# Fitting a nanobody to a charged and hydrophobic surface of RelE

A surface that mixes charged and hydrophobic side chains makes conflicting demands on a binder. Covering its nonpolar groups releases water favorably, but covering its charges is costly unless each receives a suitable partner. The bacterial translation repressor RelE posed this problem at a site built from helices and a short stretch of strand, with basic, acidic and aliphatic residues close together.

Target sequence: MSYTVVLTNPAKKQIRKLPRSVQEQIIFMLEGLSEDPRPYHSTKLVGHQTAWRIKVGQYRVIYDIFDAELVVSVVRAAHRREVYR

Starting nanobody: QVQLVESGGGSVQAGGSLRLSCAASGYTSSIRSYGWFRQAPGKEREGVAALLVKSGITYYADSVKGRFTVSLDNAKNTVYLQMNSLKPEDTALYYCAADSILLYPSIDPEDYEYWGQGTQVTVSA

All structures and binding effects described here were computed, not measured. Residues are numbered sequentially along each chain, without an antibody numbering scheme. Every mutation was made in the nanobody, and each trial was compared with the parent sequence, the best design up to that point. The starting nanobody had no reliably modelled binding pose.

## Trial 1: Pro105Ala, Tyr112Phe and Glu113Asp

With Pro105Ala, Tyr112Phe and Glu113Asp in CDR3, predicted affinity fell. These mutations freed the backbone of a proline ring, removed a hydroxyl and shortened an acidic side chain. Neither parent nor variant had a dependable pose, so the loss could not be traced to a contact.

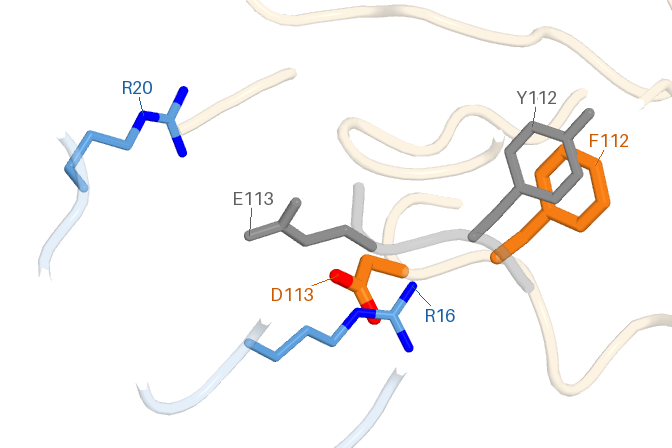
Glu113Asp and Tyr112Phe with the target's Arg16 and Arg20, showing old side chains in gray, new ones in orange and target residues in blue. Each close-up shows one of several predicted models, with close polar atoms joined by dashes; only those that persist from model to model count as bonds in the text.

## Trial 2: Asp99Asn, Tyr104Arg and Glu113Arg

The CDR3 combination Asp99Asn, Tyr104Arg and Glu113Arg lowered predicted affinity. Removing two acids and adding two arginines made the loop much more positive, which might have suited the target's basic residues poorly. With the pose still uncertain, that remained conjecture.

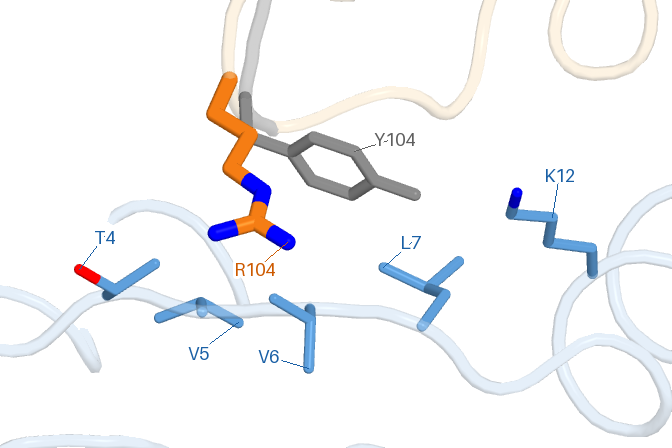
Tyr104Arg with the target's Thr4, Val5, Val6, Leu7 and Lys12.

## Trial 3: Tyr27Arg, Ile101Glu and Tyr112Asp

Tyr27Arg in CDR1 was combined with Ile101Glu and Tyr112Asp in CDR3, and predicted affinity dropped. Each mutation exchanged a largely nonpolar side chain for a charge that would be expensive to bury. No trustworthy pose was available to show which mattered.

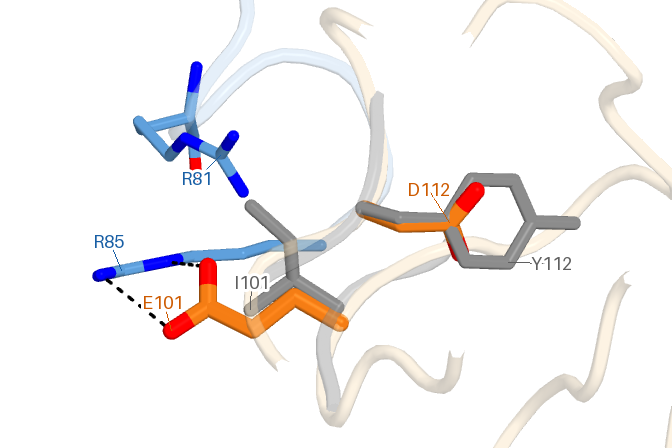
Ile101Glu and Tyr112Asp with the target's Arg81 and Arg85, the old binder superposed on the new pose.

## Trial 4: Ser100Asn and Tyr112Asp

Predicted affinity fell when Ser100Asn and Tyr112Asp were introduced into CDR3. The first enlarged a small polar residue, and the second replaced an aromatic ring with an acid. The binding geometry stayed unresolved, and their effects could not be separated.

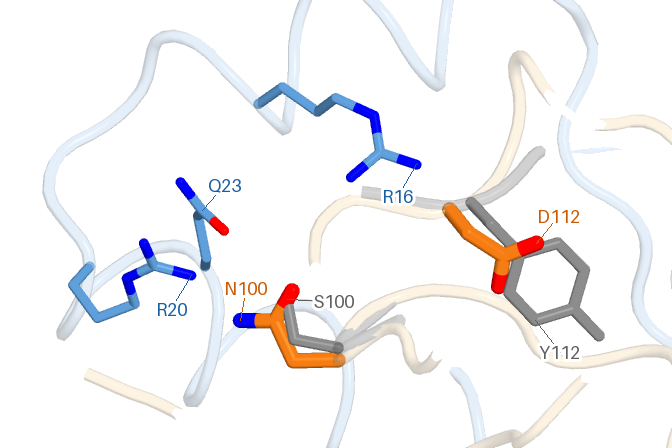
Ser100Asn and Tyr112Asp with the target's Arg16, Arg20 and Gln23.

## Trial 5: Tyr114Ser

Tyr114Ser, at the end of CDR3, left predicted affinity about the same. The ring appeared dispensable in this background, although that was weak evidence while neither sequence could be placed reliably on the target. The mutation was not kept.

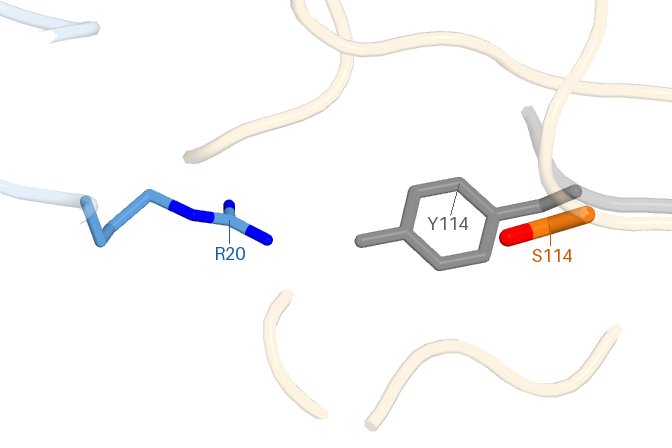
Tyr114Ser with the target's Arg20.

## Trial 6: Arg32Ser

The single CDR1 mutation Arg32Ser reduced predicted affinity. Serine has neither the positive charge nor the reach of arginine, and either loss could have been responsible. The models were too uncertain to identify a partner on the target.

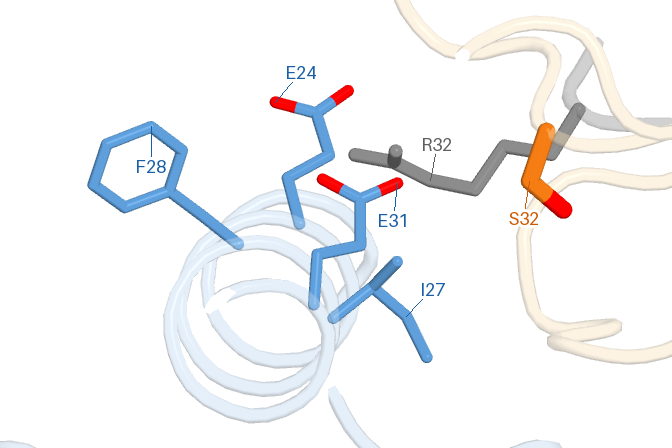
Arg32Ser with the target's Glu24, Ile27, Phe28 and Glu31.

## Trial 7: Asp99Gly, Leu103Gln and Tyr112Trp

When CDR3 received Asp99Gly, Leu103Gln and Tyr112Trp, predicted affinity declined. The loop lost an acid, traded an aliphatic side chain for a polar one and gained a larger ring. Again, no credible pose emerged to explain the result.

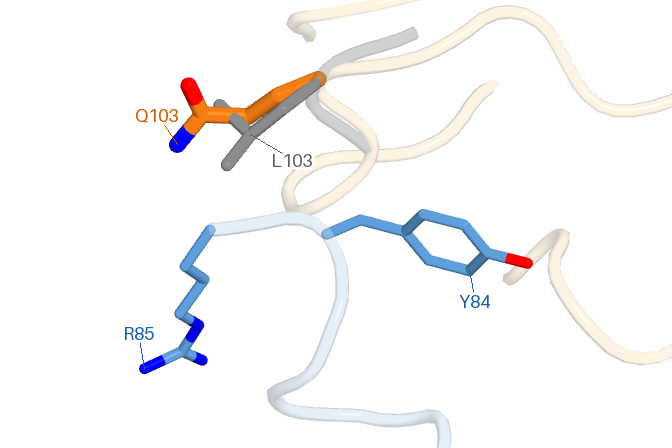
Leu103Gln with the target's Tyr84 and Arg85, the old binder superposed on the new pose.

## Trial 8: Leu103Tyr

Leu103Tyr was tested alone, and predicted affinity fell. A broad ring bearing a hydroxyl may have fitted this CDR3 position less well than a compact aliphatic group, but no reliable contacts supported that reading. The starting nanobody remained the parent sequence.

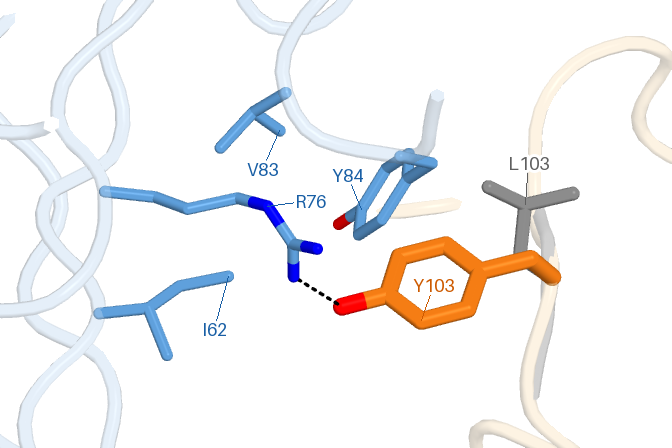
Leu103Tyr with the target's Ile62, Arg76, Val83 and Tyr84, the old binder superposed on the new pose.

## Trial 9: Ser29Tyr

With Ser29Tyr in CDR1, predicted affinity rose. The nanobody now adopted a pose definite enough for its contacts to be read, yet the new tyrosine made no persistent contact with the target. Direct interactions therefore did not explain the gain, and an effect on loop shape was only a possibility. This variant became the parent sequence.

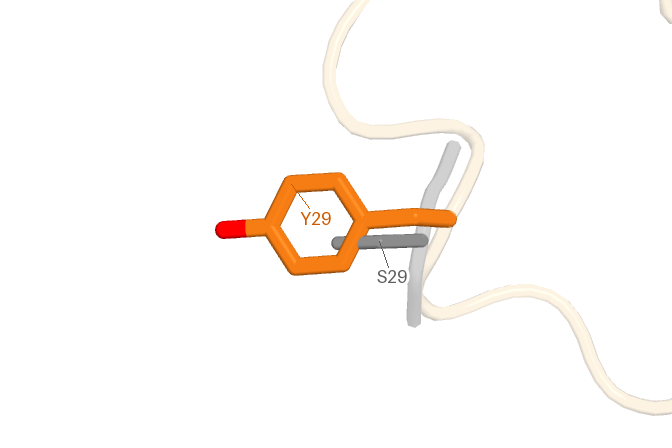
Ser29Tyr, with no target residue near enough to be drawn.

## Trial 10: Asp99Lys

Asp99Lys, a charge reversal in CDR3, caused predicted affinity to fall sharply. In the parent, Asp99 formed a salt bridge with the target's Arg16, whereas the variant had no dependable pose. Lysine presumably replaced attraction with repulsion. A need for an acid here would also fit the losses in trials 2 and 7, which included neutral replacements of Asp99.

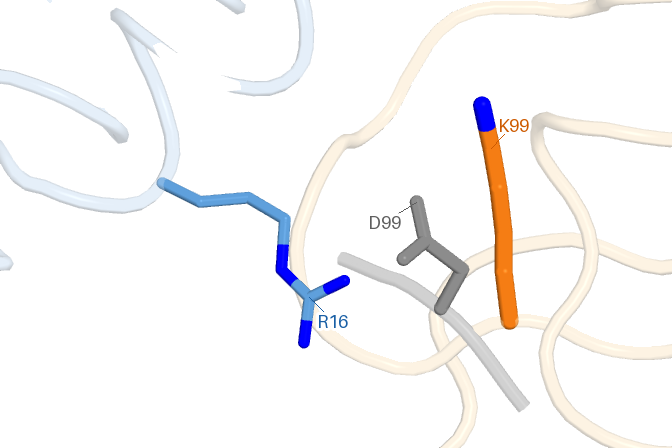
Asp99Lys with the target's Arg16.

## Trial 11: Arg32Asp and Leu103Ile

Arg32Asp in CDR1 and Leu103Ile in CDR3 together brought a steep fall in predicted affinity. The parent's Arg32 had lain against the target's Ile27 and formed a salt bridge with its Glu31, while the parent's Leu103 had rested on the target's Val5, Leu30 and Glu31. The variant could not be placed reliably. Putting an acid near that glutamate was the more obvious chemical liability, though this trial did not isolate it.

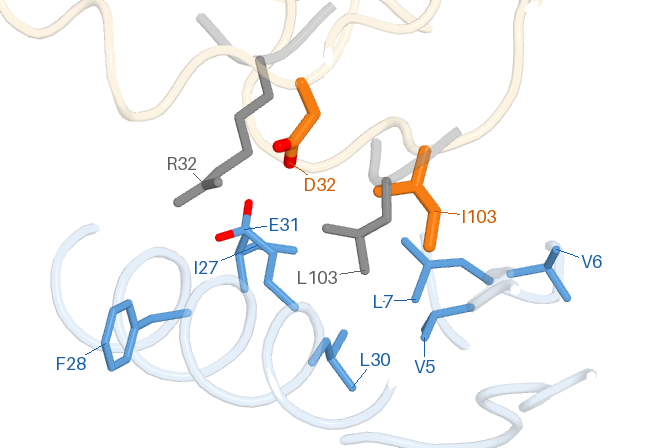
Leu103Ile and Arg32Asp with target residues including Val5, Ile27, Leu30 and Glu31.

## Trial 12: Tyr104Ser

Predicted affinity rose with Tyr104Ser in CDR3. The tyrosine had packed against Val6 in the target's strand, whereas serine only grazed Thr4, Val5 and Val6. The neighboring nanobody residue, Leu103, gained contact with the target's Leu7, while the nanobody's Tyr27 lost a hydrogen bond to the target's Glu24. Removing the ring may have let the loop settle more favorably against the hydrophobic surface. Ser104 was carried forward.

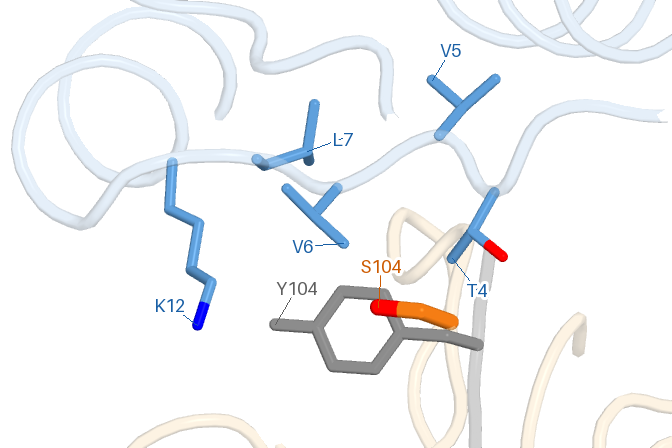
Tyr104Ser with the target's Thr4, Val5, Val6, Leu7 and Lys12.

## Trial 13: Leu103Ile

On its own, Leu103Ile left predicted affinity essentially unchanged. Leucine had touched the target's Val5, Leu7, Leu30 and Glu31, and isoleucine kept all of these except Leu30. The patch seemed to accept either aliphatic shape. This also pointed to Arg32Asp as the main cause of the loss in trial 11, although the parent had since changed. Leucine was retained.

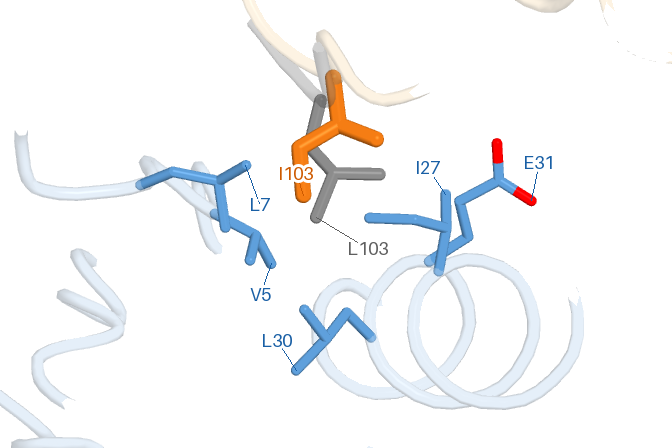
Leu103Ile with the target's Val5, Leu7, Ile27, Leu30 and Glu31.

## Trial 14: Lys54Arg and Tyr114Phe

Lys54Arg in CDR2, paired with Tyr114Phe in CDR3, raised predicted affinity. Arginine preserved the lysine's salt bridge with the target's Glu31 and also packed against that residue, as its broad guanidinium group allows. Phenylalanine, like the tyrosine before it, merely brushed the target's Arg20.

CDR1 also engaged further: the nanobody's Tyr29 now lay against the target's Arg20 and Glu24, and the nanobody's Ser30 made a backbone hydrogen bond to that glutamate. Neither mutation could be credited separately, and both entered the parent sequence.

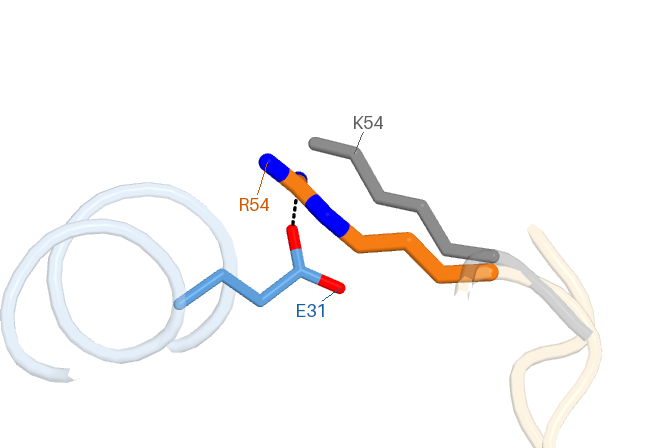
Lys54Arg with the target's Glu31.

## Trial 15: Ile101Pro and Phe114Glu

With Ile101Pro and Phe114Glu in CDR3, predicted affinity fell far below that of the parent. Ile101 had nestled among the target's Leu7, Ile15 and Ile27 and against its Lys12 and Arg16, while Phe114 had only skimmed the target's Arg20. Neither replacement held a steady contact, and the pose shifted.

In the nanobody's CDR1, Tyr29 and Ser30 lost the target's Glu24, and Ser30 made a backbone hydrogen bond to the target's Arg20 instead. The nanobody's Arg32 stopped packing on the target's Glu31, hydrogen-bonded to its Gln23 and approached the like charge of its Arg20. Loss of the isoleucine as a hydrophobic anchor was the likeliest cause, though the added acid may have contributed.

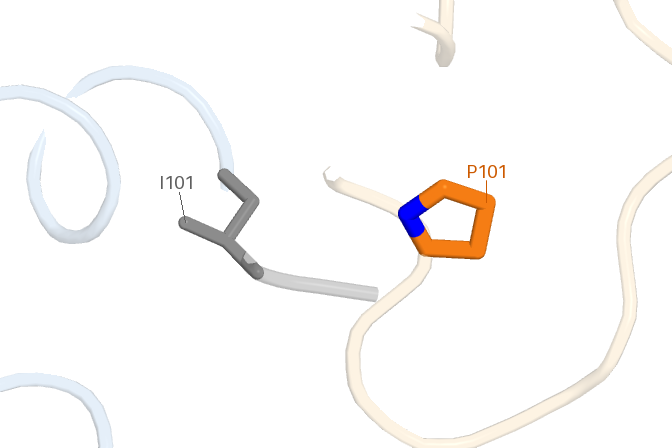
Ile101Pro, with the old binder superposed on the new pose and no target residue near enough to be drawn.

## Trial 16: Tyr29Leu, Arg32Gly and Leu103Tyr

Tyr29Leu and Arg32Gly in CDR1, with Leu103Tyr in CDR3, lowered predicted affinity greatly. No reliable pose remained. In the parent, Tyr29 had covered the target's Arg20 and Glu24. The nanobody's Arg32 had formed salt bridges with the target's Glu24 and Glu31 while packing on its Ile27 and Glu31, and the nanobody's Leu103 had occupied the patch around the target's Val5, Leu7 and Leu30. Glycine could replace none of the arginine's interactions, but all three mutations disturbed contact residues and may have shared in the loss.

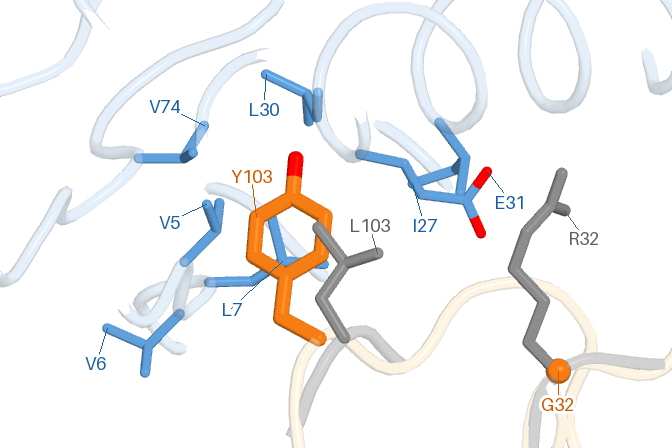
Leu103Tyr and Arg32Gly with target residues including Val5, Leu7, Ile27, Leu30 and Glu31, the variant superposed on the earlier design's pose.

## Trial 17: Leu103Ile and Asp108Lys

The CDR3 pair Leu103Ile and Asp108Lys held predicted affinity roughly level. Isoleucine kept the leucine's contacts with the target's Val5, Leu7 and Leu30 but not with Glu31. Nanobody residue 108 made no lasting target contact as either acid or base, which probably explains why this charge reversal was tolerated when Asp99Lys was not. The parent sequence was unchanged.

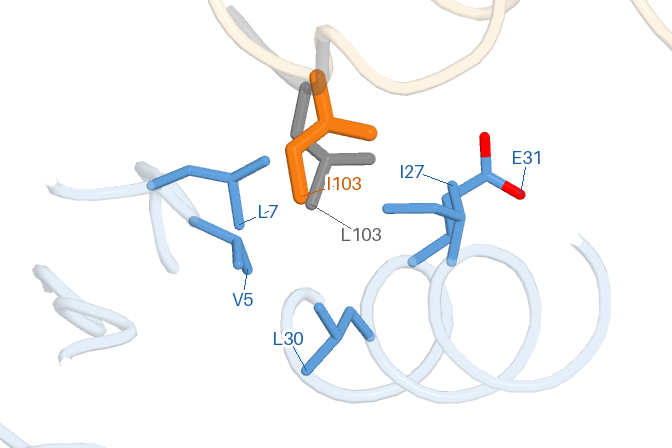
Leu103Ile with the target's Val5, Leu7, Ile27, Leu30 and Glu31.

## Trial 18: Leu103Ile, Pro105Leu and Asp108Lys

When Leu103Ile, Pro105Leu and Asp108Lys were combined in CDR3, predicted affinity rose. Ile103 packed only on the target's Val5, giving up the leucine's contacts with Leu7, Leu30 and Glu31. Nanobody residues 105 and 108 had no steady target contact before or after. Comparison with trial 17 singled out Pro105Leu as the deciding change in this background. The contacts did not explain why, though removing proline's backbone constraint may have helped the loop. All three mutations were kept.

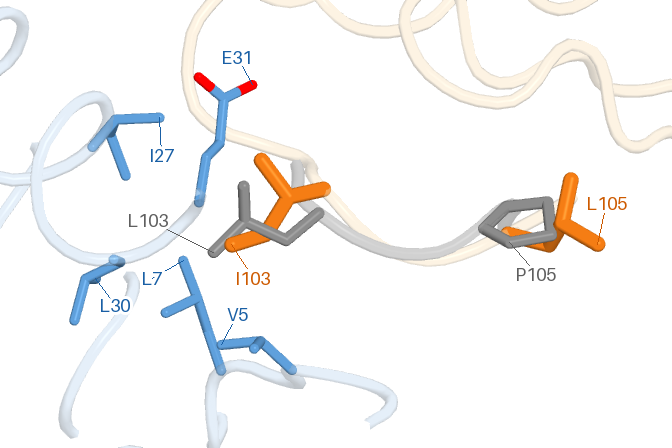
Leu103Ile and Pro105Leu with the target's Val5, Leu7, Ile27, Leu30 and Glu31.

## The resulting design

The variant from trial 18 was the best overall. It carried Ser29Tyr, Lys54Arg, Leu103Ile, Tyr104Ser, Pro105Leu, Asp108Lys and Tyr114Phe. Its predicted affinity was far above that of the starting nanobody, and its interface was modelled with confidence.

Final nanobody: QVQLVESGGGSVQAGGSLRLSCAASGYTYSIRSYGWFRQAPGKEREGVAALLVRSGITYYADSVKGRFTVSLDNAKNTVYLQMNSLKPEDTALYYCAADSILISLSIKPEDYEFWGQGTQVTVSA

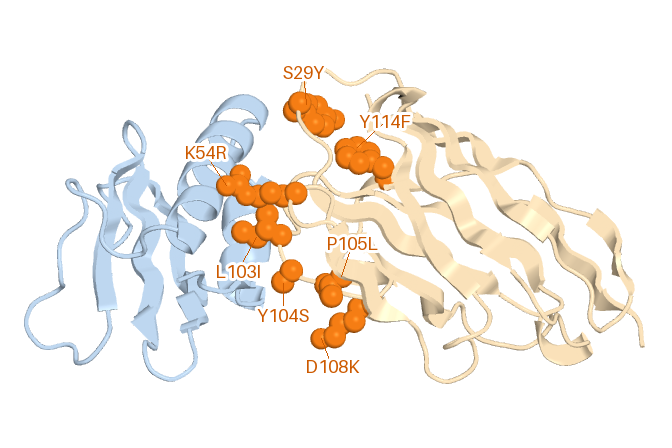
The whole final complex, with the target in pale blue, the binder in pale orange and side chains that differ from the start as orange spheres.

## What the target asked of a binder

The predictions favored an aliphatic anchor flanked by complementary charges. The nanobody's Ile101 supplied the anchor, packing against the target's Leu7, Lys12, Ile15, Arg16, Gln23 and Ile27. Beside it, nanobody position 103 accepted leucine or isoleucine against the target's Val5.

The target's basic residues were met by acids in CDR3. The nanobody's Asp99 paired with Arg16, its Glu113 with Arg16 and Arg20, and its Asp111 with Lys12, also making a backbone hydrogen bond to Arg16. The target's Arg20 further received a hydrogen bond from the nanobody's Ser100 and packing from its Tyr29. The target's acidic residues were met by arginines: the nanobody's Arg32 bridged Glu24 and Glu31 while lying on Ile27, and its Arg54 also engaged Glu31. Of these charged nanobody positions, only 32 and 99 were mutated alone, so the others rested mainly on modelled contacts.

The predictions disfavored removing the arginine at nanobody position 32, reversing the charge at 99 and placing tyrosine at 103. Proline or an acid at 101 appeared only in unfavorable combinations. Serine was preferred to tyrosine at 104, and the gains associated with tyrosine at 29 and leucine at 105 suggested that loop residues could improve predicted affinity without steadily touching the target.